The target is the F0F1 ATP synthase subunit delta from Nautiliaceae.

Target sequence: MIVDKYVKALLLSLNENEVVEVYEAVAKLSLVAKEPKFILLVKSPLLTVDEKVDFLSKTAECENSKFKNFLRILIENKRIDLIKEIYKKLYAEVSKMFNTYAGTVIGKVSEDTLKAIEDKLSKEFNATIKLKLKDEDLKGIKVLVDVLDVEIAVVEDRIKQNLIDTIIKAI

Starting minibinder sequence: DEDEDEEEDEFYETEAERRAARVLRRRFAELAKDGIFAKHPGLLRVAARLAIAWLRQQMPEMIELIAAQ

This is the structural model for those sequences.
């Protein structure tokens, strides 16, 4: 896949200190990439390639020359619209490189429960798992660690249905 | 595994919760024979902890009903 080729090439060009810097820069660009203004600017015929690179570099808060060259290649090849996919792939590779994975718990969860789940996941994967709480009124609790393909959902309706089904079977 | 048993003792507050968690682990295992739970069966214990934590706060009366299974 073309995204894999771009990410592999980028990572091969970076030393260890630069990986974190450039990863964070790509993350910042990924956050704004969904905005129509971003798309219109990168596709504008009124800006030179250098002007687009400078804008994106400033937006990403990264002046690293390897990062700027990467942006130039994406713009010249008309692939800058892949920046969110590039971020997702880069995030997965960097997570594996540092054996550290971010995840999310969605629902009403105490800090003690969050820590207990975090510790259990870290032990299961022999990795460092860092969970953030997304405090939403979900009828249930969901745990997501995307890079590890973890999705665990406990949903109120499924718990109730399983209980009803079990009682009916016992009769 | 004794280490996992001790962690469950510390997480669960009552014997009813421990029984309910065992019931839920069996049900989750039946529903999730493929995918991530097959590769990482320890995650069934995570799922059970989540279920009990949620029930404890939202529907504590269900814990006894599940434990009776």
């Amino acid at each position: 896949m073309i995204v894999d080729k771009y990410v592999k090439a980028l990572l091969l060009s970076l030393n260890e200190n630069e990986v974190v810097e450039v990863y964070e820069a790509v993350a910042k660009l990924s956050l704004v990439a969904k905005e129509p203004k971003f798309i219109l600017l990168v596709k504008s015929p009124l800006l030179t390639v250098d002007e687009k690179v400078d804008f994106l570099s400033k937006t990403a808060e990264c002046e690293n020359s390897k990062f700027k060259n990467f942006l130039r290649i994406l713009i010249e090849n008309k692939r800058i619209d892949l920046i969110k996919e590039i971020y997702k792939k880069l995030y997965a590779e960097v997570s594996k490189m540092f054996n550290t994975y971010a995840g999310t718990v969605i629902g009403k969860v105490s800090e003690d429960t969050l820590k207990a789940i975090e510790d259990k996941l870290s032990k299961e994967f022999n990795a460092t798992i860092k969970l953030k709480l997304k405090d939403e009124d979900l009828k249930g609790i969901k745990v997501l660690v995307d890079v590890l393909d973890v999705e665990i959902a406990v949903v109120e309706d499924r718990i109730k249905q399983n209980l009803i089904d079990t009682i009916i079977k016992a009769i | 595994d004794e280490d996992e048993d001790e962690e469950e003792d510390e997480f669960y507050e009552t014997e009813a919760e421990r029984r309910a968690a065992r019931v839920l682990r069996r049900r989750f295992a039946e529903l999730a024979k493929d995918g991530i739970f097959a590769k990482h069966p320890g995650l069934l214990r995570v799922a059970a902890r989540l279920a009990i934590a949620w029930l404890r706060q939202q529907m504590p009366e269900m814990i006894e009903l599940i434990a009776a299974q």

Every structure and binding change described here is a computational prediction, not an experimental observation.

The binder's Trp54, on its third helix, rests against the target's Lys139, Gly140, Ile141, Glu156 and Ile159. Does W54F improve binding, or is it a liability?

Prediction: It improves binding, and this mutant becomes the working design. Phe54 keeps all those neighbors except Ile159, while the binder's Arg27 gains a hydrogen bond to target Thr166. The smaller aromatic ring may let the binder settle more comfortably against this surface.

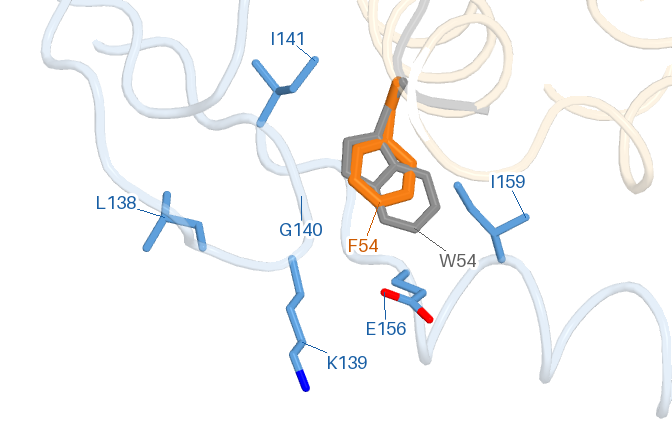
W54F near target Lys139, Gly140, Ile141 and Glu156, with the old side chain gray, the new one orange and target residues blue. In every panel, a dashed line is a polar contact in that particular model; the text goes by what most predictions agree on, which may be fewer bonds.

On the same helix, the binder's Leu43 nestles against target Glu124, Phe125 and Ile152. Would L43N make the binder hold the target any differently?

Prediction: Yes, far more weakly, so Leu43 stays. The mutant has no reliable bound structure. Asparagine is polar and probably makes a poor partner for the oily phenylalanine and isoleucine.

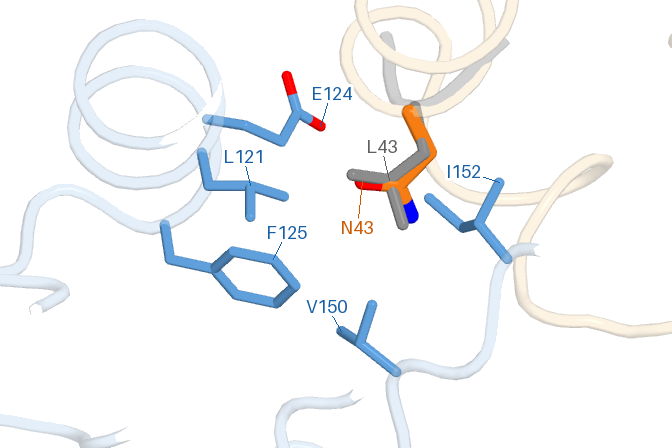
L43N overlaid on the working design's pose, near target Glu124, Phe125 and Ile152.

Leu31, on the binder's second helix, only grazes target Arg158. Could L31R boost binding?

Prediction: No, binding likely stays level, and the mutation is dropped. Arg31 forms a hydrogen bond with target Asn162 but brings its positive charge close to Arg158. The two effects may cancel.

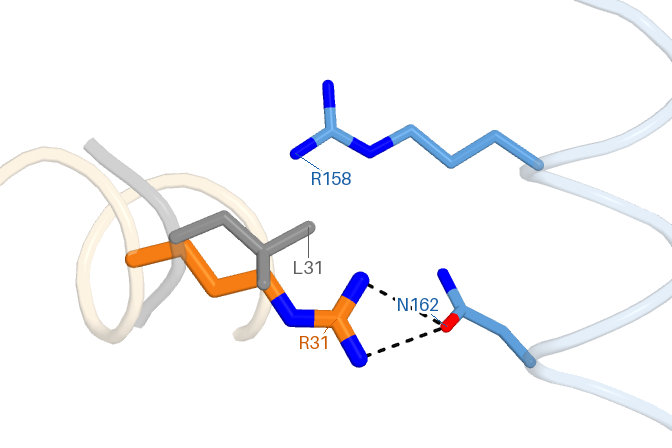
L31R beside target Arg158 and Asn162.

Back at the binder's Leu43, the target neighbors are Glu124, Phe125 and Ile152. Does L43H push affinity up or down?

Prediction: Down, by a long way, and Leu43 is kept. This mutant cannot be placed on the target with confidence either. With both an amide and a polar ring faring badly, the site appears to need leucine's hydrophobic character or its shape.

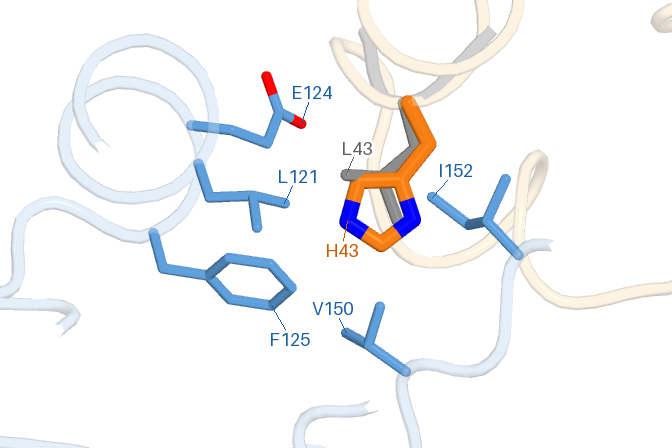
L43H superimposed on the working design's pose, with target Glu124, Phe125 and Ile152.

The binder's loop residue His40 hydrogen-bonds to target Glu124 and leans on both it and Phe125. Gln57, on the binder's third helix, just brushes target Lys108, Val109 and Ser110. Should we worry that H40R with Q57N might wreck binding?

Prediction: No, the pair seems to leave binding alone, and neither mutation is kept. Arg40 forms a salt bridge with Glu124, hydrogen-bonds to its backbone and still touches Phe125, while Asn57 skims Lys108. A salt bridge can gain little over leaving both charges in water, which may be the case here.

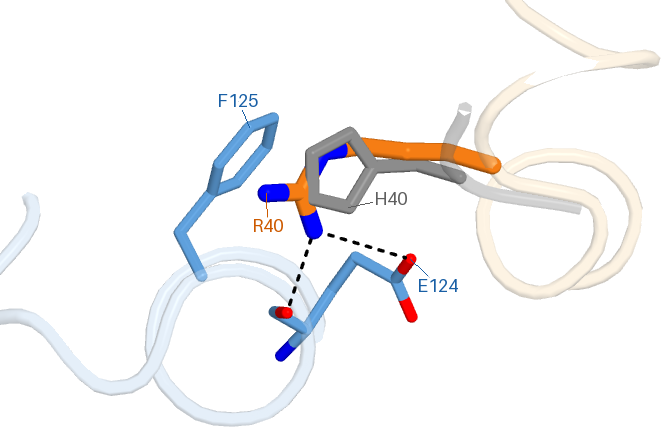
H40R next to target Glu124 and Phe125.

On the binder's third helix, Ala51 touches target Val154, and Leu55 touches target Ile159. Does combining A51I and L55Y improve binding, or is it a liability?

Prediction: It's a liability, so the working design stands. Both positions keep their partners, and Ile51 also reaches target Ile167. Several contacts appear elsewhere, but the binder's Leu50 loses Val154, and its Arg27 and Gln69 both lose target Thr166. The added bulk may shift the binder, though neither mutation can be blamed individually.

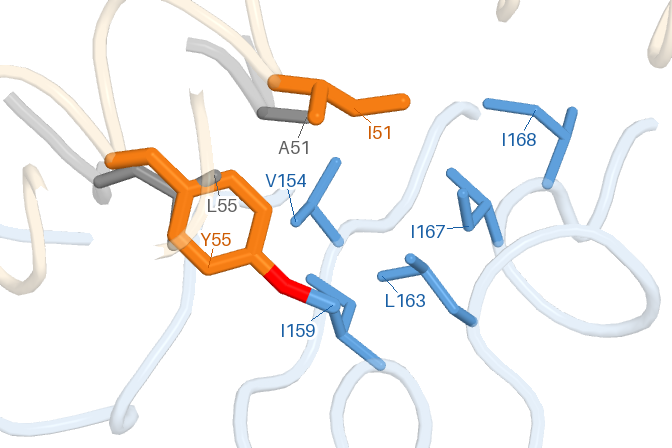
A51I and L55Y with target Val154, Ile159 and Ile167.

The binder's Ala51 sits against target Val154, and its terminal Gln69 lies against target Thr166. Would A51L with Q69Y bind any differently from the working design?

Prediction: Yes, more weakly, and both are discarded. There is no dependable bound structure to inspect. A second setback involving a larger residue at position 51 suggests crowding, although Tyr69 could also contribute.

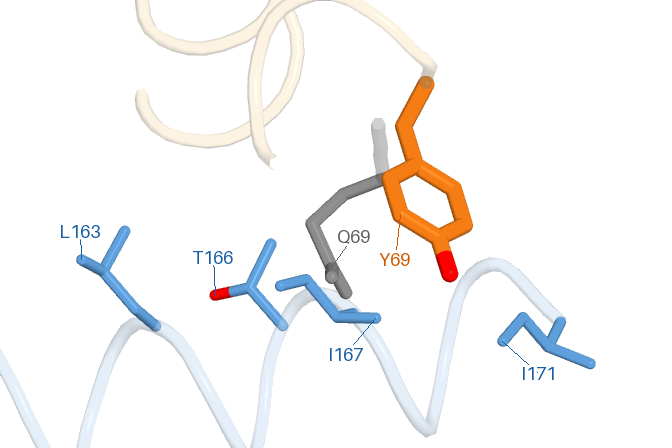
Q69Y near target Leu163, Thr166 and Ile167.

Val46, on the binder's third helix, fits among target Ile117, Lys120, Leu121 and Ile152. The binder's loop residue Met59 lies along target Glu156 and Lys160. Could V46I with M59W boost binding?

Prediction: No, it likely reduces binding sharply, and neither is carried forward. No convincing bound arrangement emerges. Both mutations enlarge side chains already in contact with the target, so either might overfill its space.

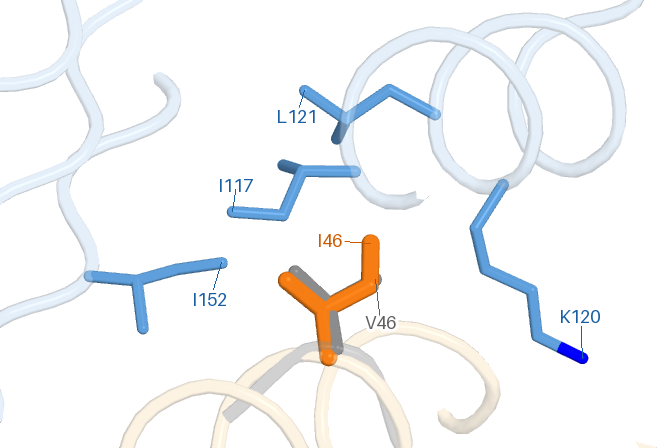
V46I among target Ile117, Lys120, Leu121 and Ile152.

Arg45, on the binder's third helix, contacts target Lys120, while Leu65, on its fourth, contacts target Leu163. Do R45L and L65V together push affinity up or down?

Prediction: Neither direction, it seems, so the working design is unchanged. Both replacements keep the same partners. The binder's Ile36 picks up target Val150, and its Arg49 no longer has its charge near Lys120. Positions 45 and 65 appear to tolerate smaller hydrophobic residues.

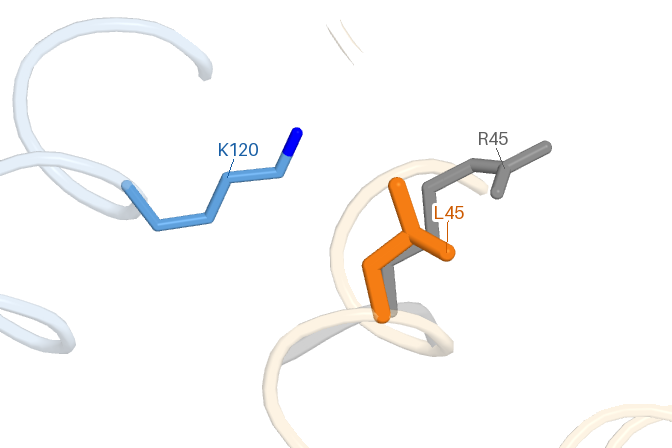
R45L beside target Lys120.

Arg27, on the binder's second helix, hydrogen-bonds to target Thr166. Leu50, on its third, is surrounded by target Ile117, Val143, Ile152 and Val154. Should we worry about pairing R27M with L50K?

Prediction: Yes, binding is expected to worsen greatly, and the pair is dropped. The mutant finds no trustworthy position on the target. Burying lysine's charge in a hydrophobic patch is a plausible cause, but methionine also gives up the hydrogen bond, and the effects cannot be separated.

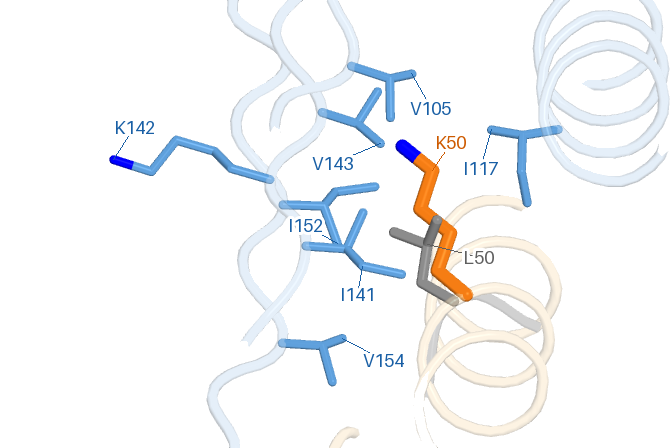
L50K overlaid on the working design's pose, among target Ile117, Val143, Ile152 and Val154.

Ile66, on the binder's fourth helix, hardly reaches target Ile159. Does I66W improve binding, or is it a liability?

Prediction: It improves binding, and I66W joins W54F in the working design. Trp66 lies against Ile159, Asn162 and Leu163 on a target helix. Among other shifts, the backbone of binder Gly42 gains a hydrogen bond to target Glu124, while binder Leu55 loses Ile159. The broad ring probably covers surface that isoleucine is too short to reach.

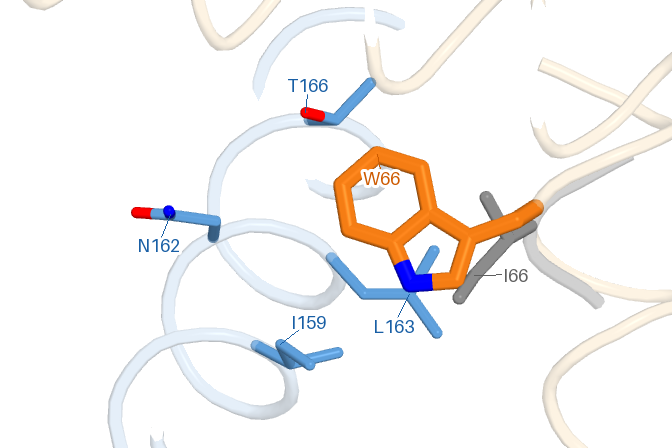
I66W with target Ile159, Asn162 and Leu163.

The binder's His40 still touches target Glu124 and Phe125, with a hydrogen bond to the glutamate. Would H40Y make the binder hold the target any differently?

Prediction: No, essentially no differently, so the mutant is set aside. Tyr40 rests on the same two residues without the hydrogen bond. Since histidine, arginine and tyrosine all seem acceptable, covering this spot may matter more than any particular polar interaction.

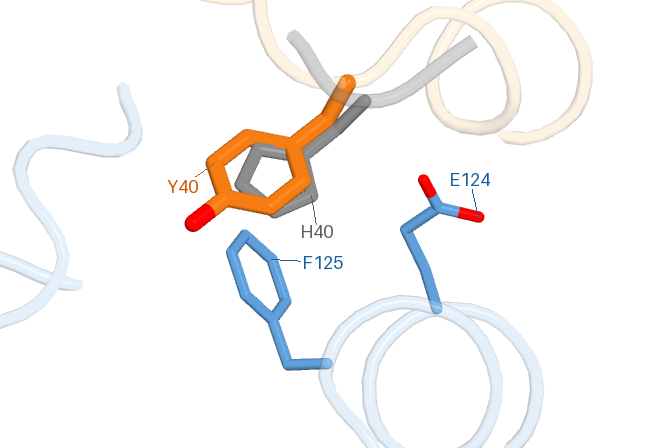
H40Y beside target Glu124 and Phe125.

The binder's Val46 contacts target Ile117, Lys120, Leu121 and Ile152, and its Trp66 covers target Ile159, Asn162 and Leu163. Could V46I with the reversal W66I boost binding?

Prediction: No, it likely reduces binding, so Val46 and Trp66 stay. Ile46 keeps all four neighbors, but Ile66 only skims Ile159 and Leu163. Losing the tryptophan could be explanation enough. This mutant also differs from the earlier V46I and M59W mutant only at position 59, yet it has a bound structure, which casts suspicion on Trp59 in that pair.

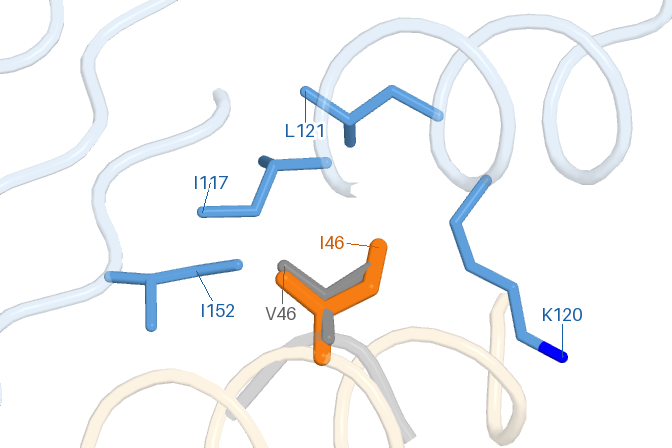
V46I with target Ile117, Lys120, Leu121 and Ile152.

The binder's Ala51 meets target Val154 with just a methyl group. Does A51W push affinity up or down?

Prediction: Down, steeply, and Ala51 is retained. No credible bound structure is found. This time position 51 changes alone, and together with the isoleucine and leucine mutants, the result suggests that the helix lies too close to the target here to admit a large side chain.

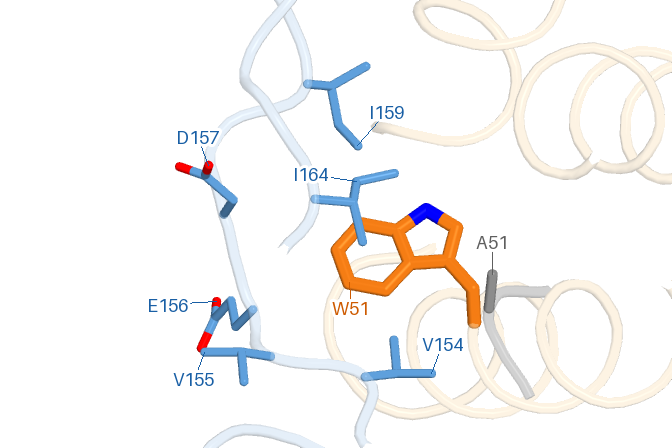
A51W near target Val154, Glu156 and Ile159.

Arg49, on the binder's third helix, hydrogen-bonds to the backbone of target Ala116 and touches Ile117 and the similarly charged Lys120. The binder's His40 sits on target Glu124 and Phe125. Should we worry that H40Y with R49L might wreck binding?

Prediction: No, the pair should enhance it, and both enter the working design. Tyr40 keeps both neighbors, Leu49 rests against Lys120, and the binder's Asp9 gains a salt bridge to that lysine. Because H40Y alone is neutral, R49L probably drives the gain, perhaps with help from Tyr40. Leucine can cover the lysine's hydrocarbon stem without repelling its charged tip.

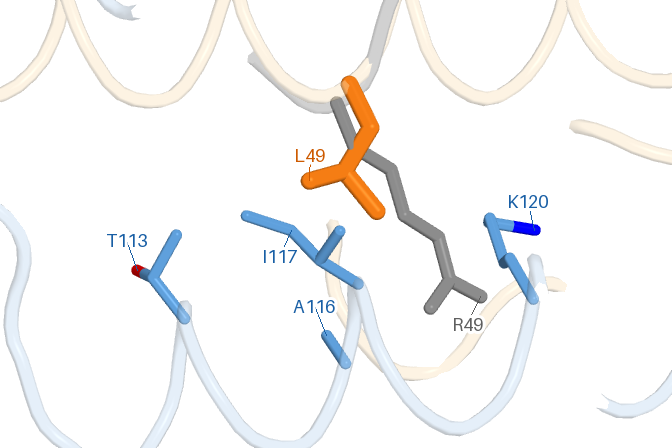
R49L near target Ala116, Ile117 and Lys120.

At the binder's far end, Leu65 touches target Leu163, and Gln69 touches target Leu163 and Thr166. Does L65A with Q69L improve binding, or is it a liability?

Prediction: Neither; it's neutral, and the pair is not adopted. Ala65 still meets Leu163, while Leu69 keeps both partners and adds target Ile167. Surface gained at one position may offset surface lost at the other, or both may matter little.

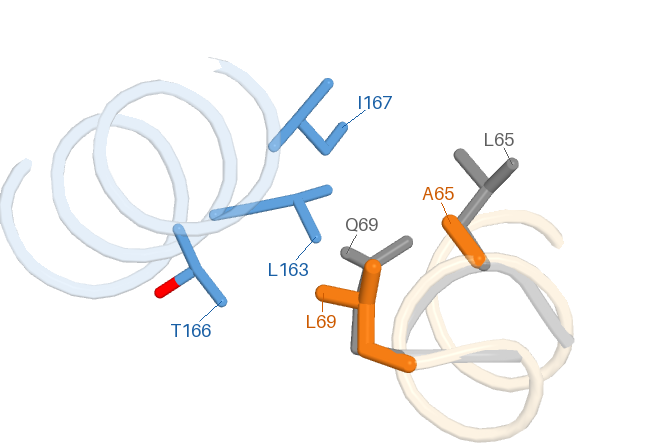
Q69L and L65A with target Leu163, Thr166 and Ile167.

The best design overall carries H40Y, R49L, W54F and I66W, and it is predicted to bind far better than the starting design, with a confidently modelled interface.

Final sequence: DEDEDEEEDEFYETEAERRAARVLRRRFAELAKDGIFAKYPGLLRVAALLAIAFLRQQMPEMIELWAAQ

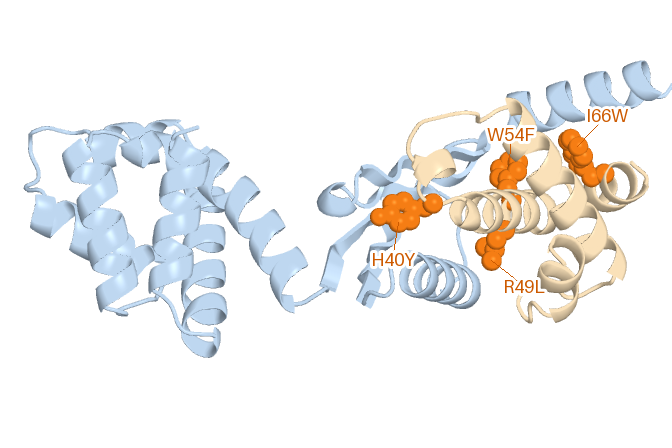
The final complex, with the target pale blue, the binder pale orange and the side chains that differ from the start as orange spheres.

For this target, the predictions favor a closely fitted hydrophobic face on the binder's third helix. Its Leu43, Val46 and Leu50 cover the target patch formed by Ile117, Leu121, Phe125, Val143, Ile152 and Val154. Binder position 51 does best as a small alanine, and position 54 prefers phenylalanine to tryptophan. Extra bulk pays at position 66, where tryptophan joins the binder's Met62 against target Ile159 and Leu163. Near target Lys120, the favored arrangement is an uncharged leucine at binder position 49, with the binder's Asp9 supplying an opposite charge.

Binder positions 31, 40, 45, 57 and 65 look more forgiving. The predictions argue against polar residues at 43 and large ones at 51. Less directly, since the evidence comes from paired mutations, they also discourage a buried charge at 50 and tryptophan in place of Met59.